A leucine in a loop of the target, the gp53-like domain-containing protein from Achromobacter insuavis, was the most distinctive residue of this site: the starting minibinder touched both its side chain and its backbone. The structures and changes in binding described here were all computed, and none was measured.

Target: MQSVVAGVAAVPATTLVSGISRRATTPEAQGLTSSDTTLSPASLRAAFQGTNYSATFNGFQILPSGIIEQWGVVALVTLPANSTSDAVVTFPMAFTANALSIAISVETPAPTQVSCSVMTDTLTTTGVTLRRGNSSTSTPWNVVVRYRVIGR

Starting binder: MKKDDVYYAIQKEAEKLVQNGDDQYDAYDKAFKKYKKKAGELSEKEFKEILKDLAKMFKEAGFYEVYEKLIKLL

Computed backbone of the complex, before any changes:
Amino acid sequence: MQSVVAGVAAVPATTLVSGISRRATTPEAQGLTSSDTTLSPASLRAAFQGTNYSATFNGFQILPSGIIEQWGVVALVTLPANSTSDAVVTFPMAFTANALSIAISVETPAPTQVSCSVMTDTLTTTGVTLRRGNSSTSTPWNVVVRYRVIGR
Amino acid sequence: MKKDDVYYAIQKEAEKLVQNGDDQYDAYDKAFKKYKKKAGELSEKEFKEILKDLAKMFKEAGFYEVYEKLIKLL
């Protein structure tokens, strides 16, 4: 008669030894620091939620890698003819190390006359300055600017 | 403040409110109401003209839902 040893299930799992592991709690999944728990599909989803995101018009998502994606809108305004206007953007949350890349879109009925650029040396861990311009000599133009920024 | 000054002041206030999390309609509604209370030199007619101009701005930019909500305030 062969016996089956079930003792492996009674010892803790490690990277070297098979064993048992308890499921991660929601705080453990969101904190991403536990090395002795396992993720369920629900706790994996929870790791992307809670304090790791805010899905609003000016929002963010902290990824498990530590990359933070952020986005926002600079409200629709009228730019007077032959003018510039600076929008000082504060990100929904501060990056702890670096802002790595930013993309902007400019929504306007006059894309050949309305522009928006990142001002040099203004992309920081907390924000960016966006200079909007209207090169028309006679026509005020409306503009919305949207941004997406990634960093860590 | 002159009418044009109030128009642009409303836009500056609304820009701040959107930065702080309001959607565009809520931001412009709050900003318009703030300046309607504060700008005693402008007539009711002038404030209606400002509101129409703000709504037109949204219509021309393709924000039709915001346009329709603003027009309902007239």

That leucine, Leu76, lay against the binder's Met57, Phe58, Ala61 and Phe63, while Gln24 and Tyr28 of helix 2 hydrogen-bonded to its backbone. Helix 1 ran alongside, from the target's Pro80 and Thr78 to Val73. The starting binder served as the first working design.

## Mutant 1: Lys19

With lysine in place of Gln19, the binder was predicted to underperform the working design. The glutamine, on helix 1, had only grazed the target's Val88, Val89 and Thr90. The mutant could not be placed reliably, so I can only infer that a long, charged side chain suited this uncharged strand poorly.

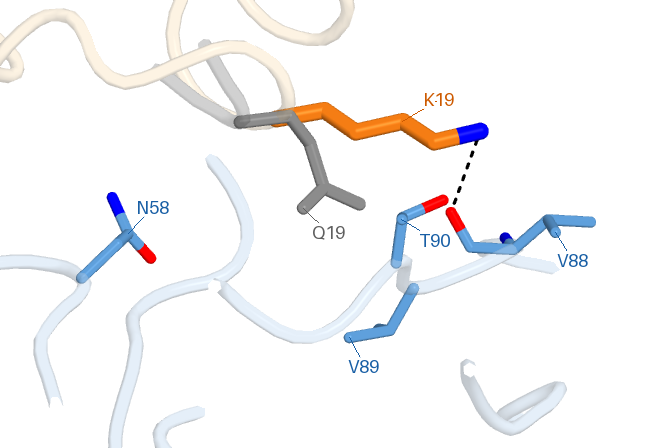
Lysine in place of Gln19 near the target's Val88, Val89 and Thr90, with the old side chain gray, the new one orange and target residues blue. Only one of the repeated predictions is pictured each time, with dashes for its possible hydrogen bonds; a bond that most other predictions lack is treated as absent in the text.

## Mutant 2: Leu18

When the binder took on leucine in place of Val18, its predicted engagement was severely impaired. The valine had rested against the target's Val73 and Ala75, and no dependable complex emerged with leucine. Both side chains are hydrophobic, so the likely trouble was too little room for the larger one.

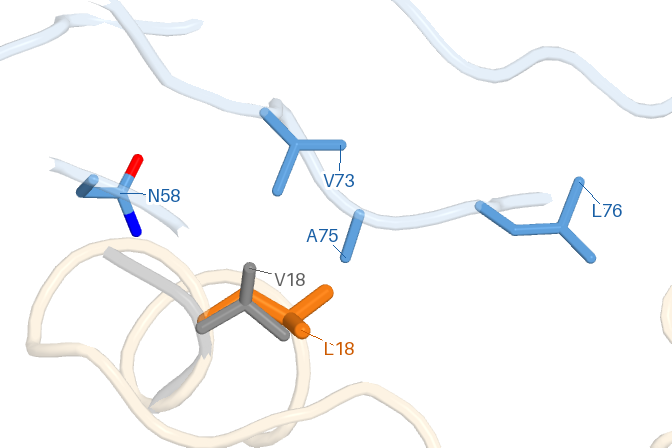
Leucine in place of Val18, overlaid on the earlier pose near the target's Val73, Ala75 and Leu76.

## Mutant 3: Met19

Here methionine in place of Gln19 lowered predicted binding. The glutamine's light touch on the target gave way to an uncertain pose. Methionine is long like lysine but neutral, which suggested that charge alone had not been the problem.

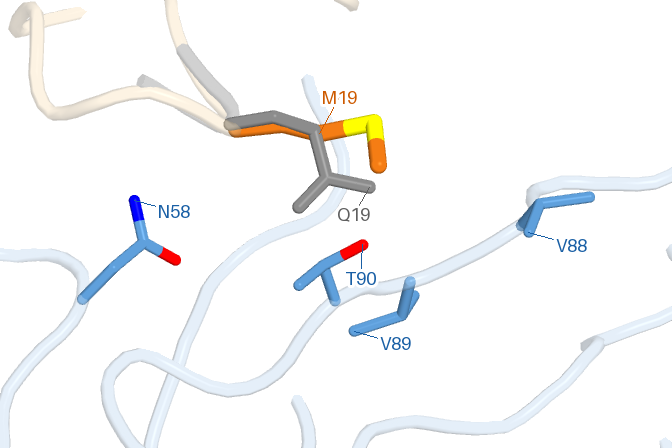
Methionine in place of Gln19, overlaid on the earlier pose near the target's Val88, Val89 and Thr90.

## Mutant 4: Asn11 and Asn19

With asparagine in place of both Gln11 and Gln19, the computed affinity came out behind the working design's. Gln11 had lain against the target's Val77 and Thr78, hydrogen-bonding to both the side chain and backbone of the threonine. A shorter amide might not reach, but with two mutations and no trustworthy pose, this mutant alone could not settle the cause.

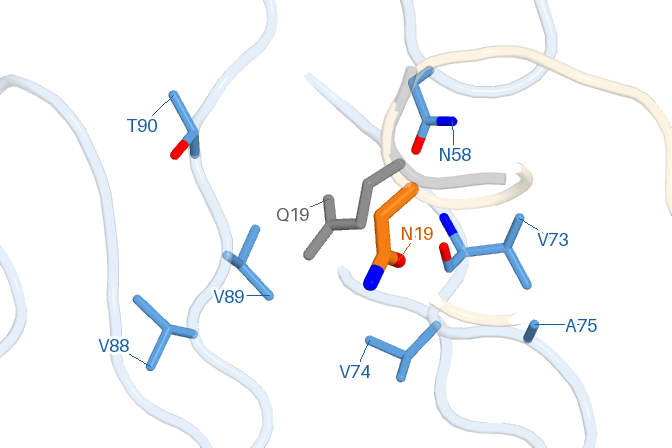
Asparagine in place of Gln19, overlaid on the earlier pose near the target's Val88, Val89 and Thr90.

## Mutant 5: Asn19

With asparagine in place of Gln19 alone, the binder was predicted to outperform the working design. Where glutamine had skimmed the strand, asparagine settled against the target's Val88 and hydrogen-bonded to its backbone, and the binder's Gln24 gained a bond to the target's Val74 backbone. One methylene fewer apparently positioned the amide better. The mutation was kept, and it pointed to Asn11 as the liability in the previous pair.

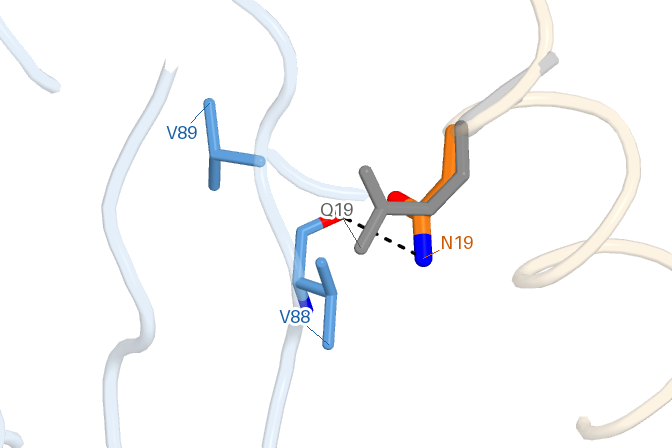
Asparagine in place of Gln19 beside the target's Val88 and Val89, with the old binder overlaid on the new pose.

## Mutant 6: Arg7 and Ile24

Given arginine in place of Tyr7 and isoleucine in place of Gln24, the binder was expected to engage far more weakly. Tyr7 had hydrogen-bonded to the target's Thr78, and Gln24 to the backbone of Val74 and Leu76. An isoleucine side chain cannot make such bonds, but the complex was too uncertain to show either replacement's contacts, and neither was tested alone.

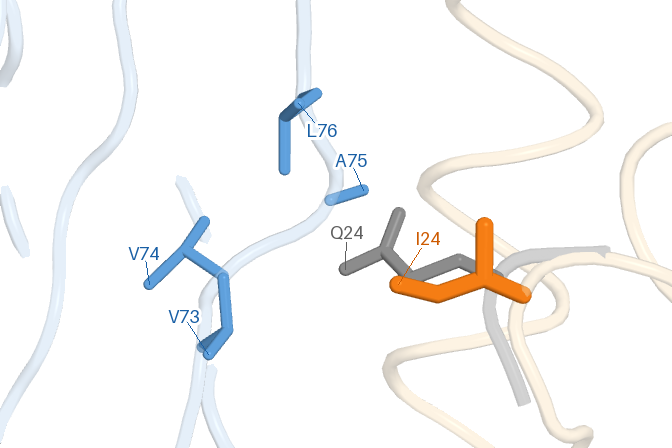
Isoleucine in place of Gln24, overlaid on the earlier pose near the target's Val74, Ala75 and Leu76.

## Mutant 7: Phe28 and Phe61

Here phenylalanine in place of both Tyr28 and Ala61 raised predicted binding. Ala61, on helix 3, had scarcely reached the target, whereas the new ring spread across its Leu76, Glu107, Thr108, Pro109, Asn142, Val143 and Val144. Phe28, lacking the hydroxyl, gave up the bond to the target's Leu76 backbone and made only glancing contact. Burial of the ring at 61 seemed the likelier source of the gain, though no mutant isolated it. Both mutations joined the working design.

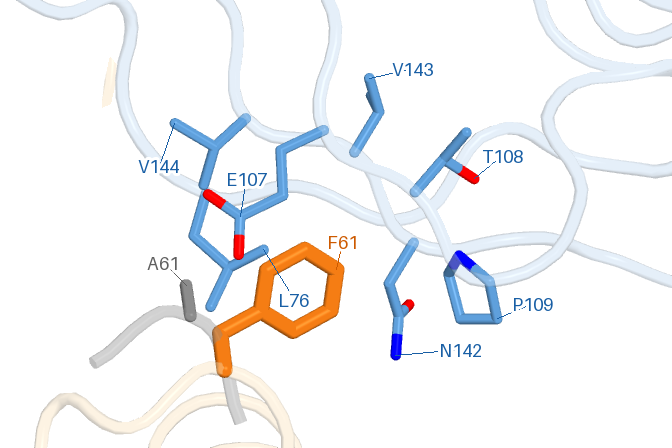
Phenylalanine in place of Ala61 among the target's Leu76, Glu107 to Pro109, and Asn142 to Val144.

## Mutant 8: Ser29 and Met71

With serine in place of Asp29 and methionine in place of Ile71, the modelled affinity came out ahead. Neither position, on helices 2 and 4, touched the target consistently before or after. Elsewhere, the binder's Glu15 shifted from the target's Val74 to Ala87, and Gln24 picked up bonds to the Val73 and Val74 backbone. Any effect was presumably indirect, and both mutations were carried forward.

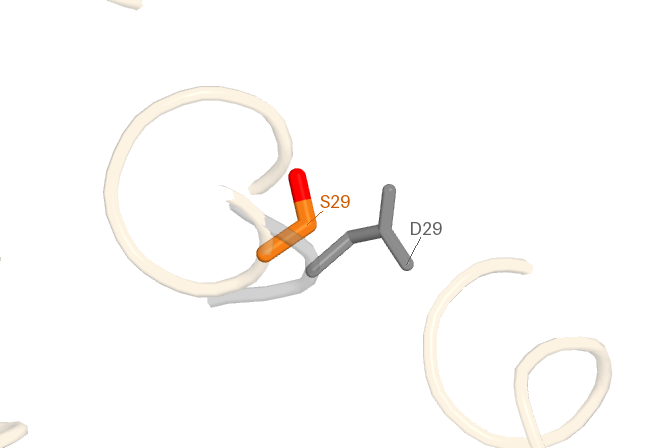
Serine in place of Asp29, with no target residue close enough to draw.

## Mutant 9: Ser18 and His19

With serine in place of Val18 and histidine in place of Asn19, the binder was predicted to fall far short of the working design. Serine lost the valine's contact with the target's Ala75. Histidine kept the bond to the Val88 backbone but not the contact with Val89, and the binder's Gln24 lost two backbone bonds. Either mutation could have loosened this end of helix 1.

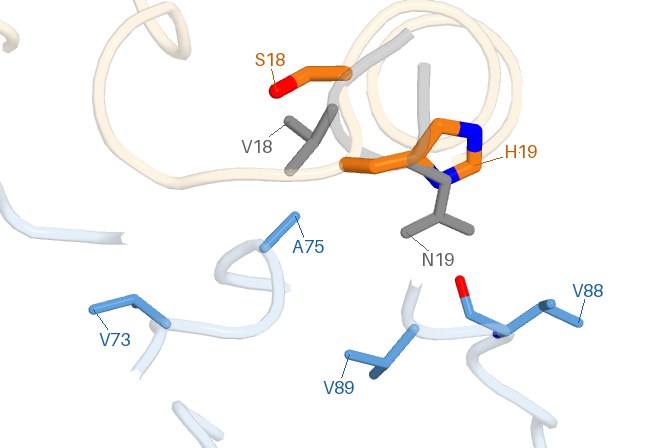
Serine in place of Val18 and histidine in place of Asn19, near the target's Val73, Ala75, Val88 and Val89.

## Mutant 10: Leu38 and Lys53

When the binder took on leucine in place of Lys38 and lysine in place of Asp53, its predicted engagement was essentially preserved. Both positions stayed clear of the interface, and a few contacts shifted elsewhere without evident consequence. The pair was not adopted.

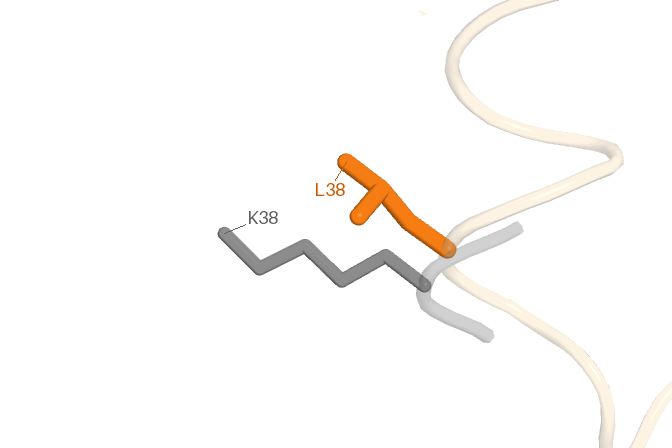
Leucine in place of Lys38, with no target residue close enough to draw.

## Mutant 11: Ser2 and Glu56

Here serine in place of Lys2 and glutamate in place of Lys56 kept predicted binding about steady. Neither the old nor the new side chains made lasting contact with the target, which probably explains why so large a change in charge mattered so little. The working design stayed as it was.

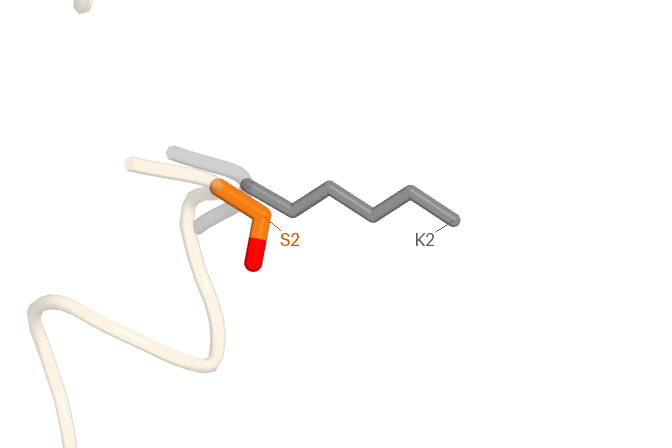
Serine in place of Lys2, with no target residue close enough to draw.

## Mutant 12: Met58 and Arg61

With methionine in place of Phe58 and arginine in place of Phe61, the computed affinity came out far behind. Both rings had pressed on the target's Leu76, and without them no credible pose was found. Burying arginine in a largely nonpolar patch would be costly even with the target's Glu107 nearby, though losing Phe58 may have mattered too.

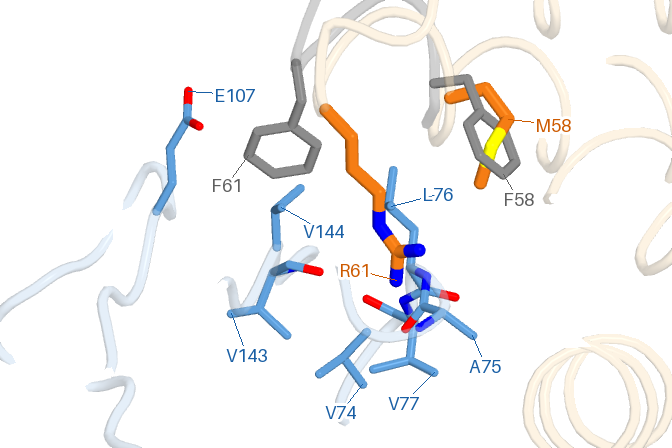
Methionine in place of Phe58 and arginine in place of Phe61, overlaid on the earlier pose near the target's Leu76, Glu107 and Val144.

## Mutant 13: Ser60

With serine in place of Glu60, the binder was predicted to underperform the working design by a wide margin. The glutamate had hydrogen-bonded from helix 3 to the target's Asn142, and serine, probably too short, made no lasting contact. The binder's Tyr7, Glu15 and Gln24 each lost a contact too, suggesting that this bond helped seat the whole binder.

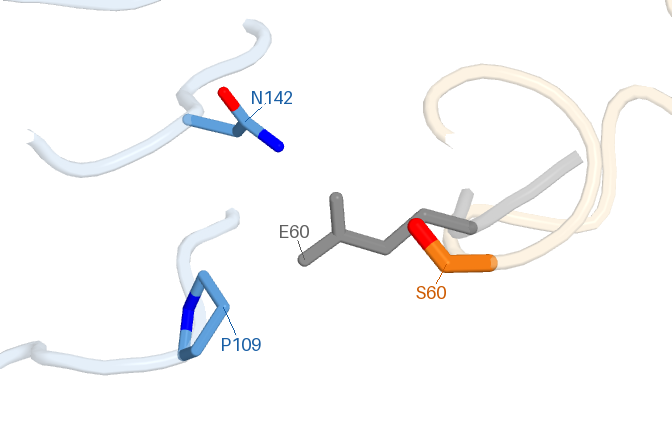
Serine in place of Glu60 near the target's Pro109 and Asn142.

## Mutant 14: Arg48

Given arginine in place of Lys48, the binder was expected to engage about as well as before. The exchange conserved a positive charge on helix 3, where neither residue held on to the target. It was not kept.

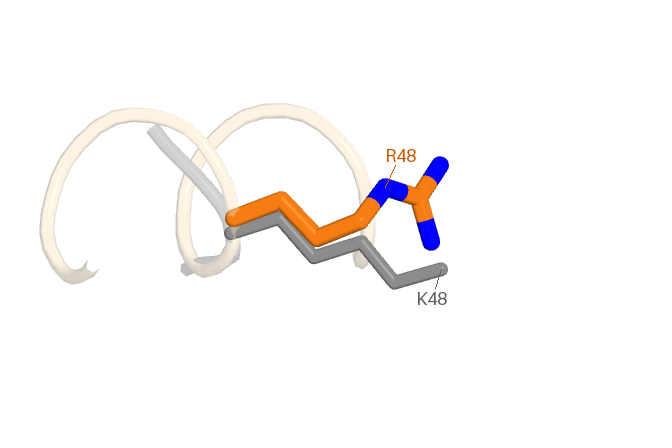
Arginine in place of Lys48, with no target residue close enough to draw.

## Mutant 15: Val19

Here valine in place of Asn19 sharply lowered predicted binding. The asparagine's bond to the target's Val88 backbone and its contact with Val89 were replaced by faint touches on Val88 and Thr90, and the binder's Gln24 again lost two bonds. Being short was evidently not enough; the position seemed to need a polar group as well.

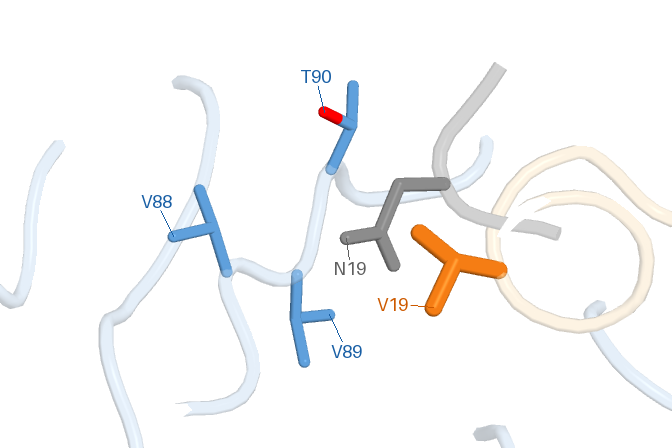
Valine in place of Asn19 near the target's Val88, Val89 and Thr90.

## Mutant 16: His15 and Val58

With histidine in place of Glu15 and valine in place of Phe58, the modelled affinity came out far behind the working design's. Glu15 had lain on the target's Ala75 and Ala87 and formed a salt bridge with Arg132, which histidine cannot reproduce. Valine would probably cover less of the target's Leu76. The pose was unresolved, and the two effects could not be separated.

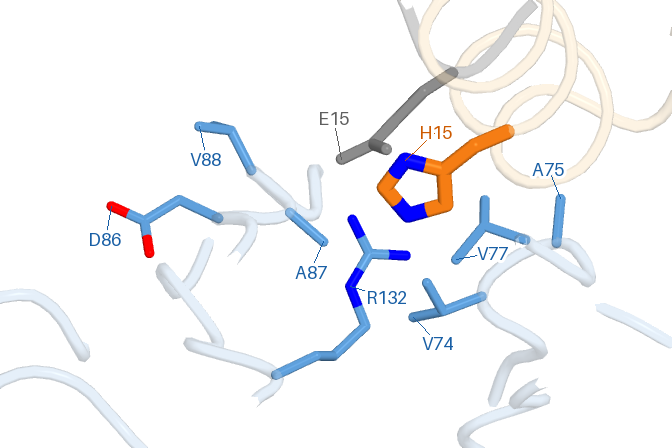
Histidine in place of Glu15 near the target's Ala75, Ala87 and Arg132.

## What the predictions favored

The best design overall was mutant 8, carrying Asn19, Phe28, Ser29, Phe61 and Met71. It was predicted to bind far better than the starting binder, with a confidently modelled interface.

Final binder: MKKDDVYYAIQKEAEKLVNNGDDQYDAFSKAFKKYKKKAGELSEKEFKEILKDLAKMFKEFGFYEVYEKLMKLL

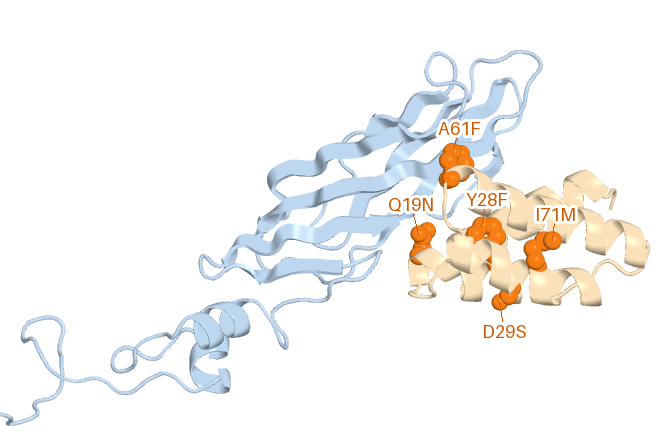
The final complex, with the target pale blue, the binder pale orange and the side chains that differ from the start as orange spheres.

The predictions favored a hydrophobic cluster around the target's Leu76, supplied by the binder's Met57, Phe58, Phe61 and Phe63, with the ring at 61 reaching to Pro109 and Val144. Around that core they favored polar side chains of matched length. These were Gln11 for the target's Thr78, Asn19 for the Val88 backbone, Gln24 for the backbone of Val73, Val74 and Leu76, Glu15 for Arg132, and Glu60 for Asn142. The binder's Tyr7 and Tyr8 covered the Thr78 end of the site, and a compact valine suited position 18, opposite the target's Ala75.

The changes to avoid, by these predictions, were leucine at 18, long or nonpolar side chains at 19, and shortening Gln11 or Glu60. Replacing Gln24, Glu15 or the rings at 58 and 61 also looked risky, although that evidence came only from paired mutations.